Designing a minibinder against a bacterial isochorismatase-like domain-containing protein

Target sequence: MNALMVIDLLKDFLEPQGALYCGEAARQIIPFVTAKVTEFRQKEQPVIFIMDAHQKDDLEFNRFPVHCLAGSWGAELIDDLADQAEEYALAKKIFKQRYSGFYGTPLAENLRELAPEEVQVVGVCTNICVLYTVEELCNRDYKVVVYRQGVASFDLQAHNWALAQMESVLGTNVL

Starting binder sequence: FSERERESLAQYMEYNIEQLRRLGASPEQLRELERLYREFRATGDAETFQRFKALFERYFQEALR

Nothing here was measured: every structure and every effect on binding is a computed prediction.

The first step makes two edits in the binder's first helix, Tyr15→Leu and Gln19→Thr. It seems from the prediction that this variant binds more strongly than the starting design. The start has no reliable placement on the target, whereas now Leu15 rests against the target's Lys56 and Val66, and Thr19 just grazes its Phe61 and Asn62. Leucine plausibly suits the valine and the aliphatic stem of the lysine, though this step cannot separate the edits. Both are kept.

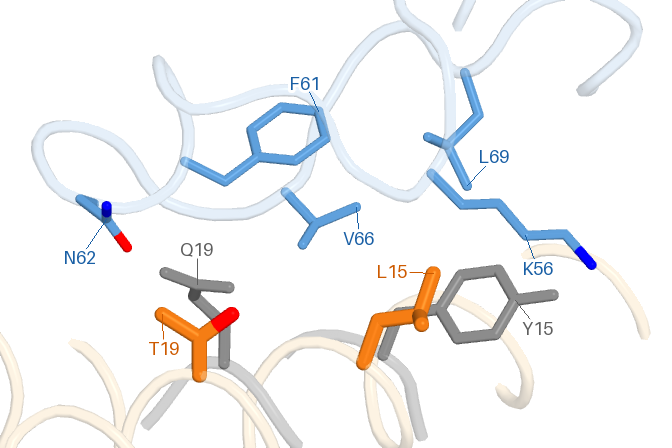
Tyr15→Leu and Gln19→Thr near target Lys56, Phe61, Asn62, Val66 and Leu69, with old side chains gray, new ones orange and target residues blue. Dashes in these pictures mark polar contacts in a single prediction; the text follows the consensus of the predictions, so the two can differ.

Ala46→Val, in the third helix, appears neutral for predicted binding. Neither side chain holds a contact with the target. Elsewhere, binder Phe49 settles against target Gln17, while binder Arg22 loses its hydrogen bond to target Asn62. Ala46 stays.

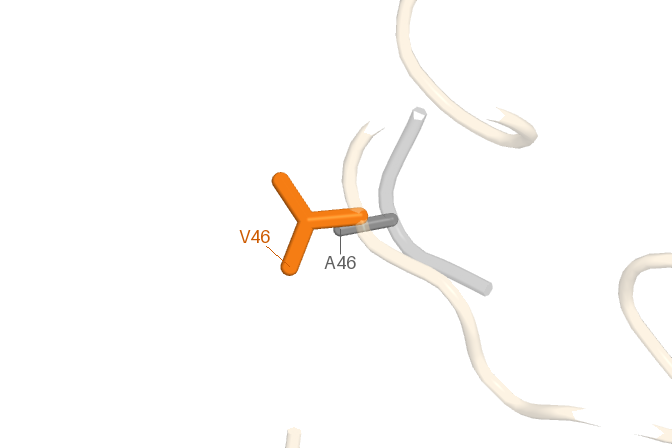
Ala46→Val, with no target residue near enough to draw.

The binder is next changed by Glu57→Arg, also in the third helix, with no net effect on computed binding. The glutamate makes no lasting contact and the arginine only brushes target Leu20, so the reversed charge has little to act on. The edit is not adopted.

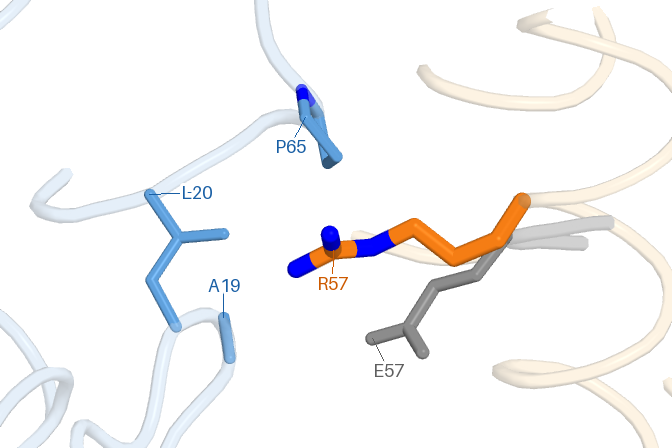
Glu57→Arg beside target Ala19, Leu20 and Pro65.

The binder bearing Glu5→Pro and Phe60→Asn is predicted to fall far short of the best design so far. It no longer finds a convincing position on the target. Glu5 had hydrogen-bonded to target Gln17 and leaned on Trp73, while Phe60, in the third helix, had covered the target from Asn62 through Pro65. Proline can disrupt a helix and asparagine cannot replace an aromatic face, so either could be responsible. Both are dropped.

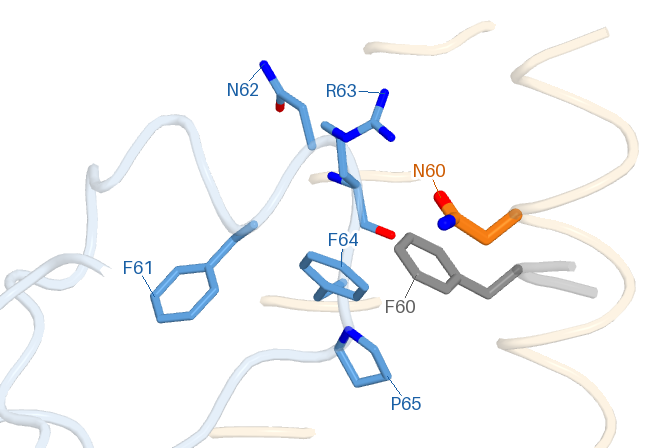
Phe60→Asn beside the target stretch from Phe61 to Pro65.

Carrying Thr19→Gln and Gln50→Met, the modelled complex appears about as stable as that of the best design so far. The longer Gln19 lies against target Phe61 and hydrogen-bonds to Asn62, but binder Arg22 and Phe60 lose their contacts with that same asparagine. In the third helix, Met50 gives up the glutamine's faint touch on target Pro16. Gains and losses may cancel, and neither edit is taken up.

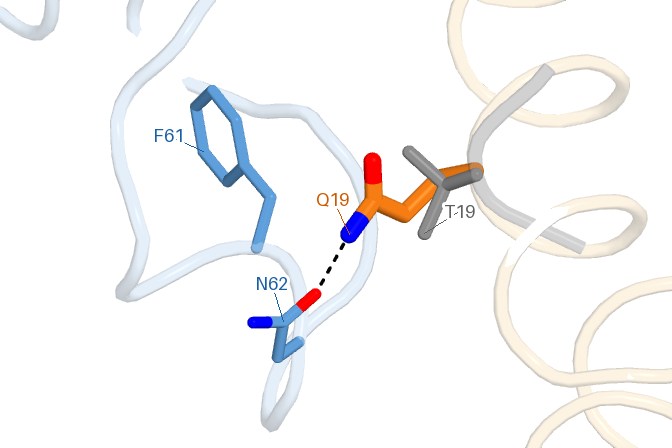
Thr19→Gln next to target Phe61 and Asn62.

The Leu15→Lys variant seems, in the model, to bind far less strongly than the best design so far. The leucine's packing on target Lys56 and Val66 is gone, and the binder's placement becomes uncertain. A likely reason is that the edit puts a positive charge beside another lysine and on a nonpolar patch. Leu15 stays.

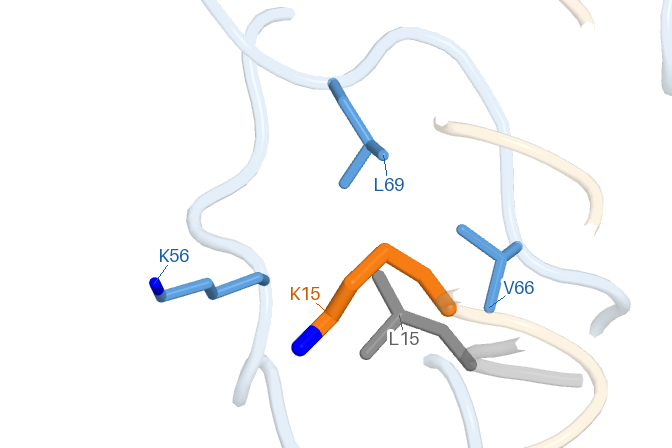
Leu15→Lys among target Lys56, Val66 and Leu69.

Thr19→Gln on its own appears to leave predicted binding unchanged. In place of the threonine's light touch, the glutamine hydrogen-bonds to the target backbone at Phe61, Phe64 and Val66 and packs against Pro65. Meanwhile binder Asn16 loses its hold on target Val66, and binder Gln11 leaves target Leu69. Thr19 is retained, but since restoring the original glutamine costs nothing, the first step's gain probably comes from Leu15.

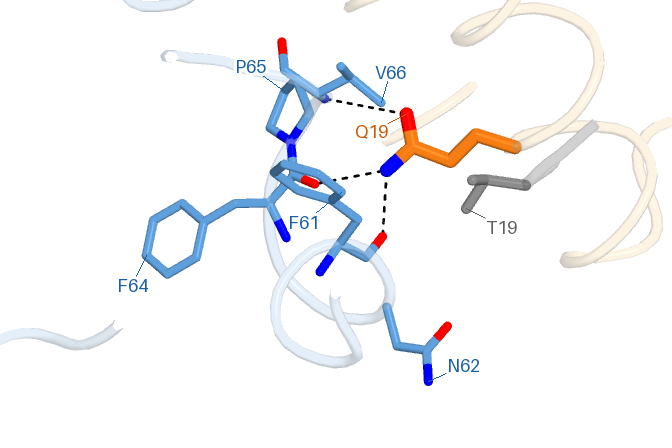
Thr19→Gln alongside target Phe61, Asn62, Phe64, Pro65 and Val66.

The next edit is Glu5→Phe, and what follows for predicted binding is severe impairment. No dependable binding mode remains. A phenyl ring might in principle stack on target Trp73, but it cannot make the glutamate's hydrogen bond to target Gln17, which suggests that this site needs a polar tip. The edit is discarded.

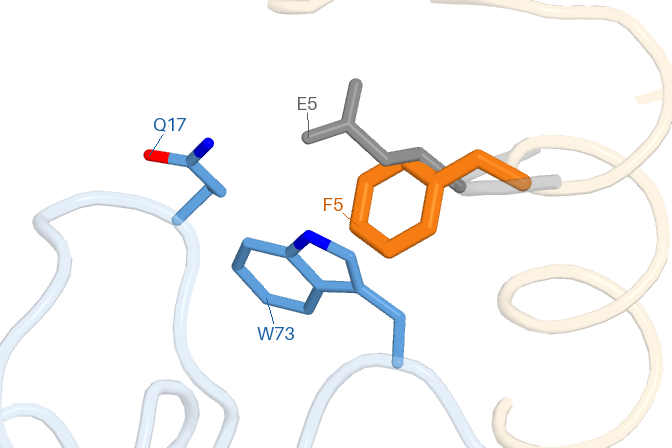
Glu5→Phe near target Gln17 and Trp73, with the variant superimposed on the earlier design's pose.

With Arg4→His and Glu5→Ile, the binder is predicted to underperform the best design so far. Again it has no well-defined placement. Arg4, at the start of the first helix, had formed a salt bridge with target Glu76 and a hydrogen bond to the backbone of Gly71. Histidine is shorter and mostly uncharged, and isoleucine removes the polar group at position 5, so the blame cannot be divided. Neither is kept.

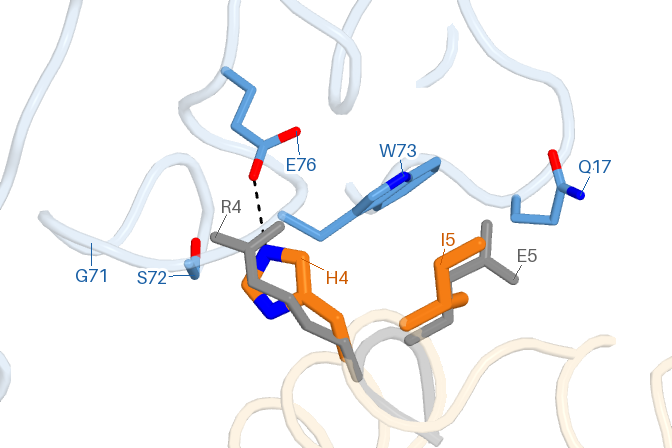
Arg4→His and Glu5→Ile near target Gln17, Gly71, Ser72, Trp73 and Glu76.

With Arg4→Tyr and Ser8→Tyr, the computed complex appears less stable than that of the best design so far. The model cannot place this binder with confidence. Arg4's salt bridge is forfeited, and Ser8, one helical turn along, had sat lightly against target Ser72, Trp73 and Gly74, where a tyrosine may not fit. Both edits are set aside.

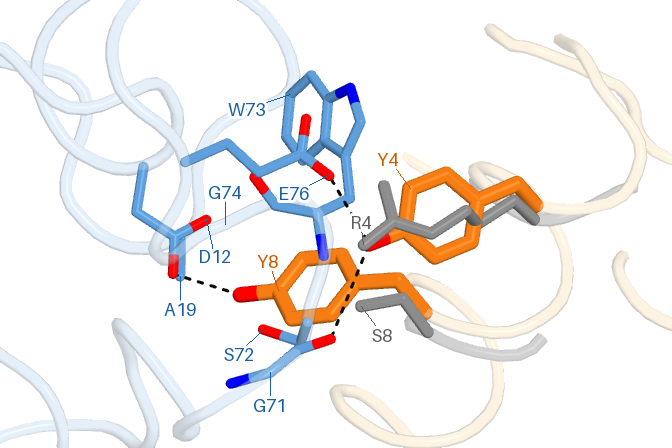
Ser8→Tyr and Arg4→Tyr near target Asp12, Ala19, Gly71 through Gly74, and Glu76.

It seems that the variant with Gln11→Glu and Arg22→Leu, both in the first helix, has weaker predicted binding than the best design so far. Glu11 keeps the glutamine's packing on target Leu69 and adds a salt bridge to Lys56, while Leu22 loses the arginine's hydrogen bond to target Asn62. That bond also vanished in neutral variants, so the contacts do not fully explain the drop. Neither edit survives.

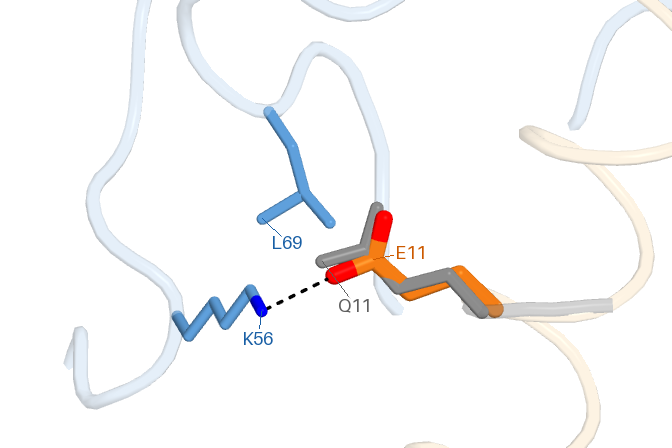
Gln11→Glu beside target Lys56 and Leu69.

Together, Tyr12→Thr and Gln61→Ala appear to boost predicted binding. Tyr12, in the middle of the first helix, had packed extensively into the target, hydrogen-bonding to Asp12, Ser72 and the backbone of Cys68 and Leu69. Thr12 retains only the packing on target Ala19 and Val66, but binder Ser8 now meets target Trp73 and binder Leu15 reaches target Leu69. Perhaps the smaller side chain lets the helix seat better. Position 61, in the third helix, has no stable contact either way, though alanine could help by favoring the helix. Both edits go forward.

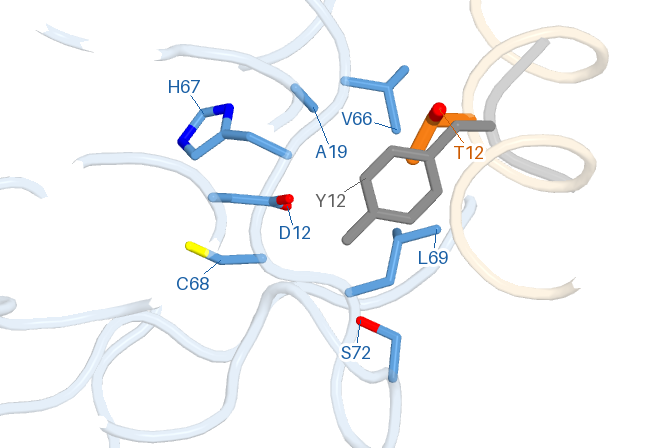
Tyr12→Thr among target Asp12, Ala19, Val66 through Leu69, and Ser72.

The binder is then changed by Leu64→Arg, near the end of the third helix, and predicted binding is enhanced. The leucine only skimmed target Asn62 and Arg63, whereas the arginine packs against Arg63. Despite their like charges, arginines can stack, and a polar side chain may suit this edge of the site better. Arg64 is kept.

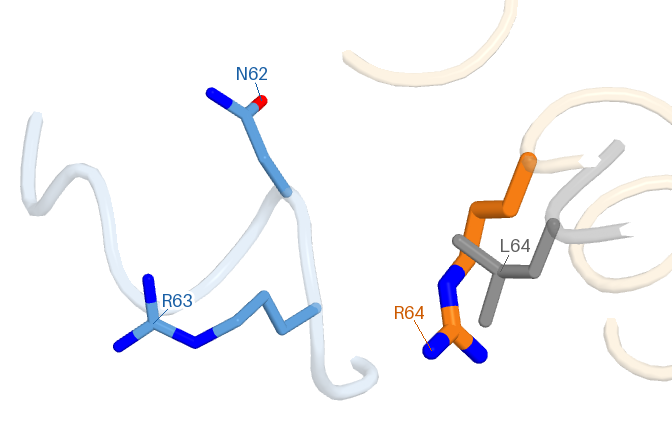
Leu64→Arg next to target Asn62 and Arg63.

The binder bearing Asn16→Arg and Phe60→Glu performs far worse in the prediction than the best design so far. In the first helix, Arg16 preserves the asparagine's packing and backbone hydrogen bond at target Val66 and also bonds to the backbone of Ala19. Binder Arg64 gains a bond to the target's Asn62 backbone too. Glu60, however, touches only Pro65 of the stretch the phenylalanine covered. That lost packing is a plausible cause, although a crowded Arg16 could contribute. Both are rejected.

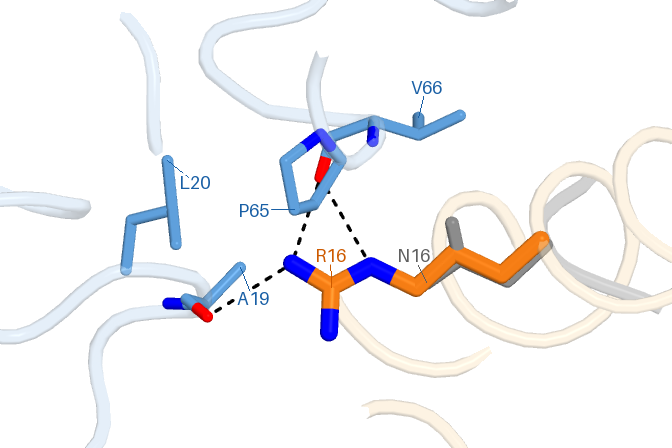
Asn16→Arg near target Ala19, Leu20, Pro65 and Val66.

Carrying Arg6→Tyr and Glu57→Arg, the modelled complex appears more stable than that of the best design so far. Position 6, in the first helix, makes no consistent target contact before or after, and Arg57 again merely brushes target Leu20. Along the third helix, though, Gln50 gains a hydrogen bond to the backbone of target Pro16, and Lys53 packs against target Ala19. Glu57→Arg was neutral in an earlier background, so the gain may be indirect and cannot be assigned to either edit. Both are carried forward.

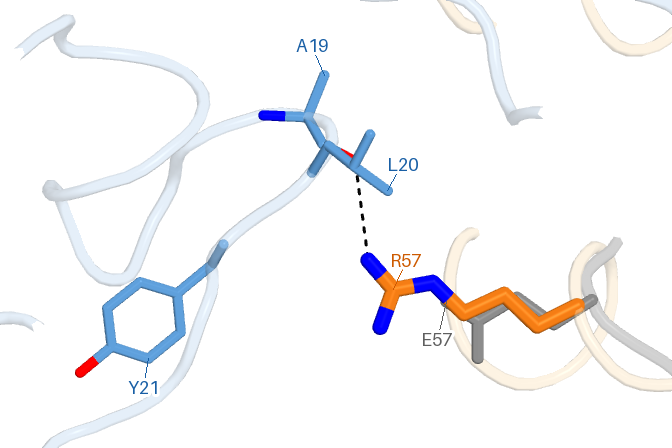
Glu57→Arg beside target Ala19, Leu20 and Tyr21.

The Asn16→Leu variant is predicted to bind much less strongly than the best design so far. It loses any clear position on the target. Leucine is close to asparagine in size but cannot hydrogen-bond to the backbone of target Val66, so that polar contact probably matters. Asn16 stays.

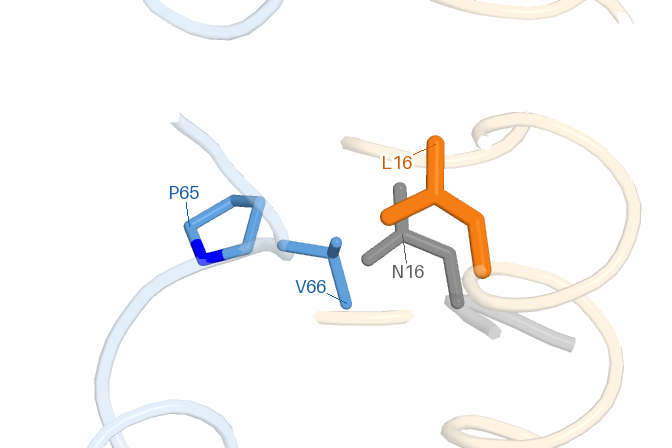
Asn16→Leu next to target Pro65 and Val66.

Gln11→Phe with Phe49→Asp appears to compromise computed binding. Phe11 rests on target Leu69 as the glutamine did, while Asp49, in the third helix, gives up a light contact with target Gln17, Gly18 and Ala19. Binder Lys53 gains a bond to the target's Gln17 backbone, but binder Ser8, Thr12 and Gln50 lose contacts with target Gly74, Ala19 and Pro16, respectively. Either edit may have shifted the helices, and neither is kept.

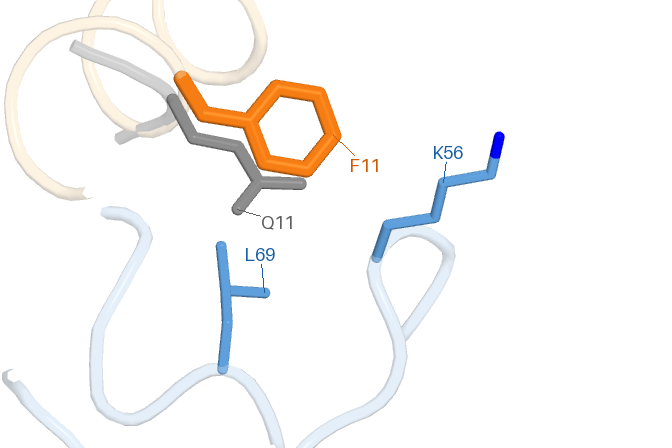
Gln11→Phe beside target Lys56 and Leu69.

The binder is changed by Arg4→His and Thr19→Gln, with no net effect on predicted binding. His4 trades the salt bridge to target Glu76 for a hydrogen bond, packs on Ser72 and Trp73, and bonds to the backbone of Trp73 instead of Gly71. Gln19 again engages the target backbone at Phe61, Phe64 and Val66, and smaller contacts shuffle elsewhere. Histidine is tolerated here, which hints that Glu5→Ile drove the earlier loss, although the background differs. Neither edit is adopted.

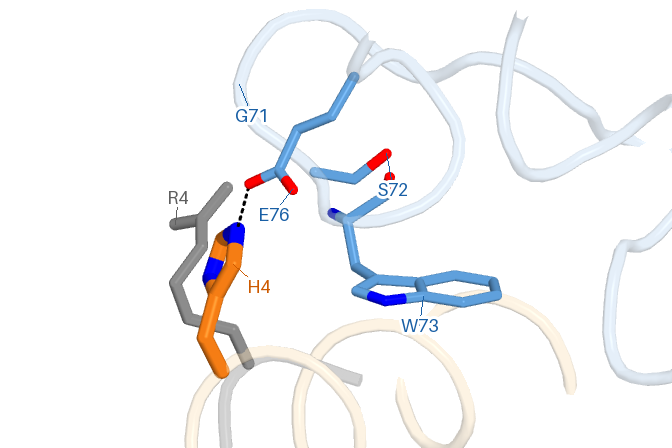
Arg4→His among target Gly71, Ser72, Trp73 and Glu76.

The best design overall carries Arg6→Tyr, Tyr12→Thr, Tyr15→Leu, Gln19→Thr, Glu57→Arg, Gln61→Ala and Leu64→Arg. It is predicted to bind far better than the start, with a confidently modelled interface.

Final binder sequence: FSEREYESLAQTMELNIETLRRLGASPEQLRELERLYREFRATGDAETFQRFKALFRRYFAEARR

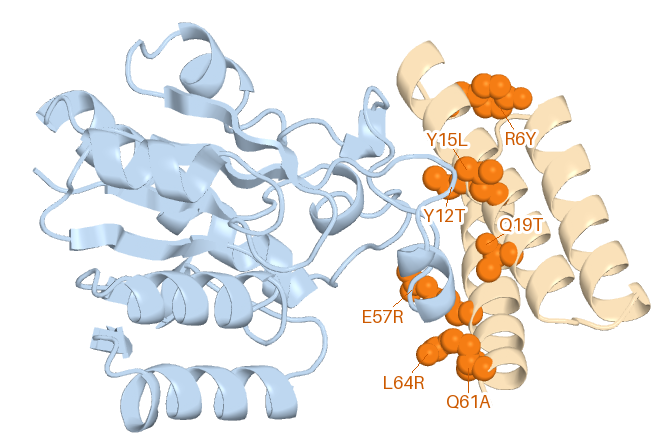
The whole final complex, with the target pale blue, the binder pale orange and side chains that differ from the start as orange spheres.

For this target, the predictions favor a first helix that combines compact packing with well-placed polar groups. They favor leucine at binder position 15, against target Lys56, Val66 and Leu69, asparagine at 16 for the target's Val66 backbone, and glutamate at 5 for target Gln17 and Trp73. Less certainly, since these edits came in pairs, they favor small residues at 8 and 12 and a hydrogen-bonding residue at 4, arginine or histidine, facing target Glu76. Position 19 accepts threonine or glutamine.

In the third helix, the predictions favor phenylalanine at 60 over the target's Asn62 to Pro65, though it was never changed alone, and arginine at 64 beside target Arg63. Binder Gln50, Lys53 and Phe56 add contacts with target Pro16, Gly18, Ala19 and Pro65. The changes to avoid are a positive charge at 15, nonpolar replacements at 5 or 16, and probably the loss of the ring at 60. Extra hydrogen bonds or salt bridges do not by themselves promise better predicted binding.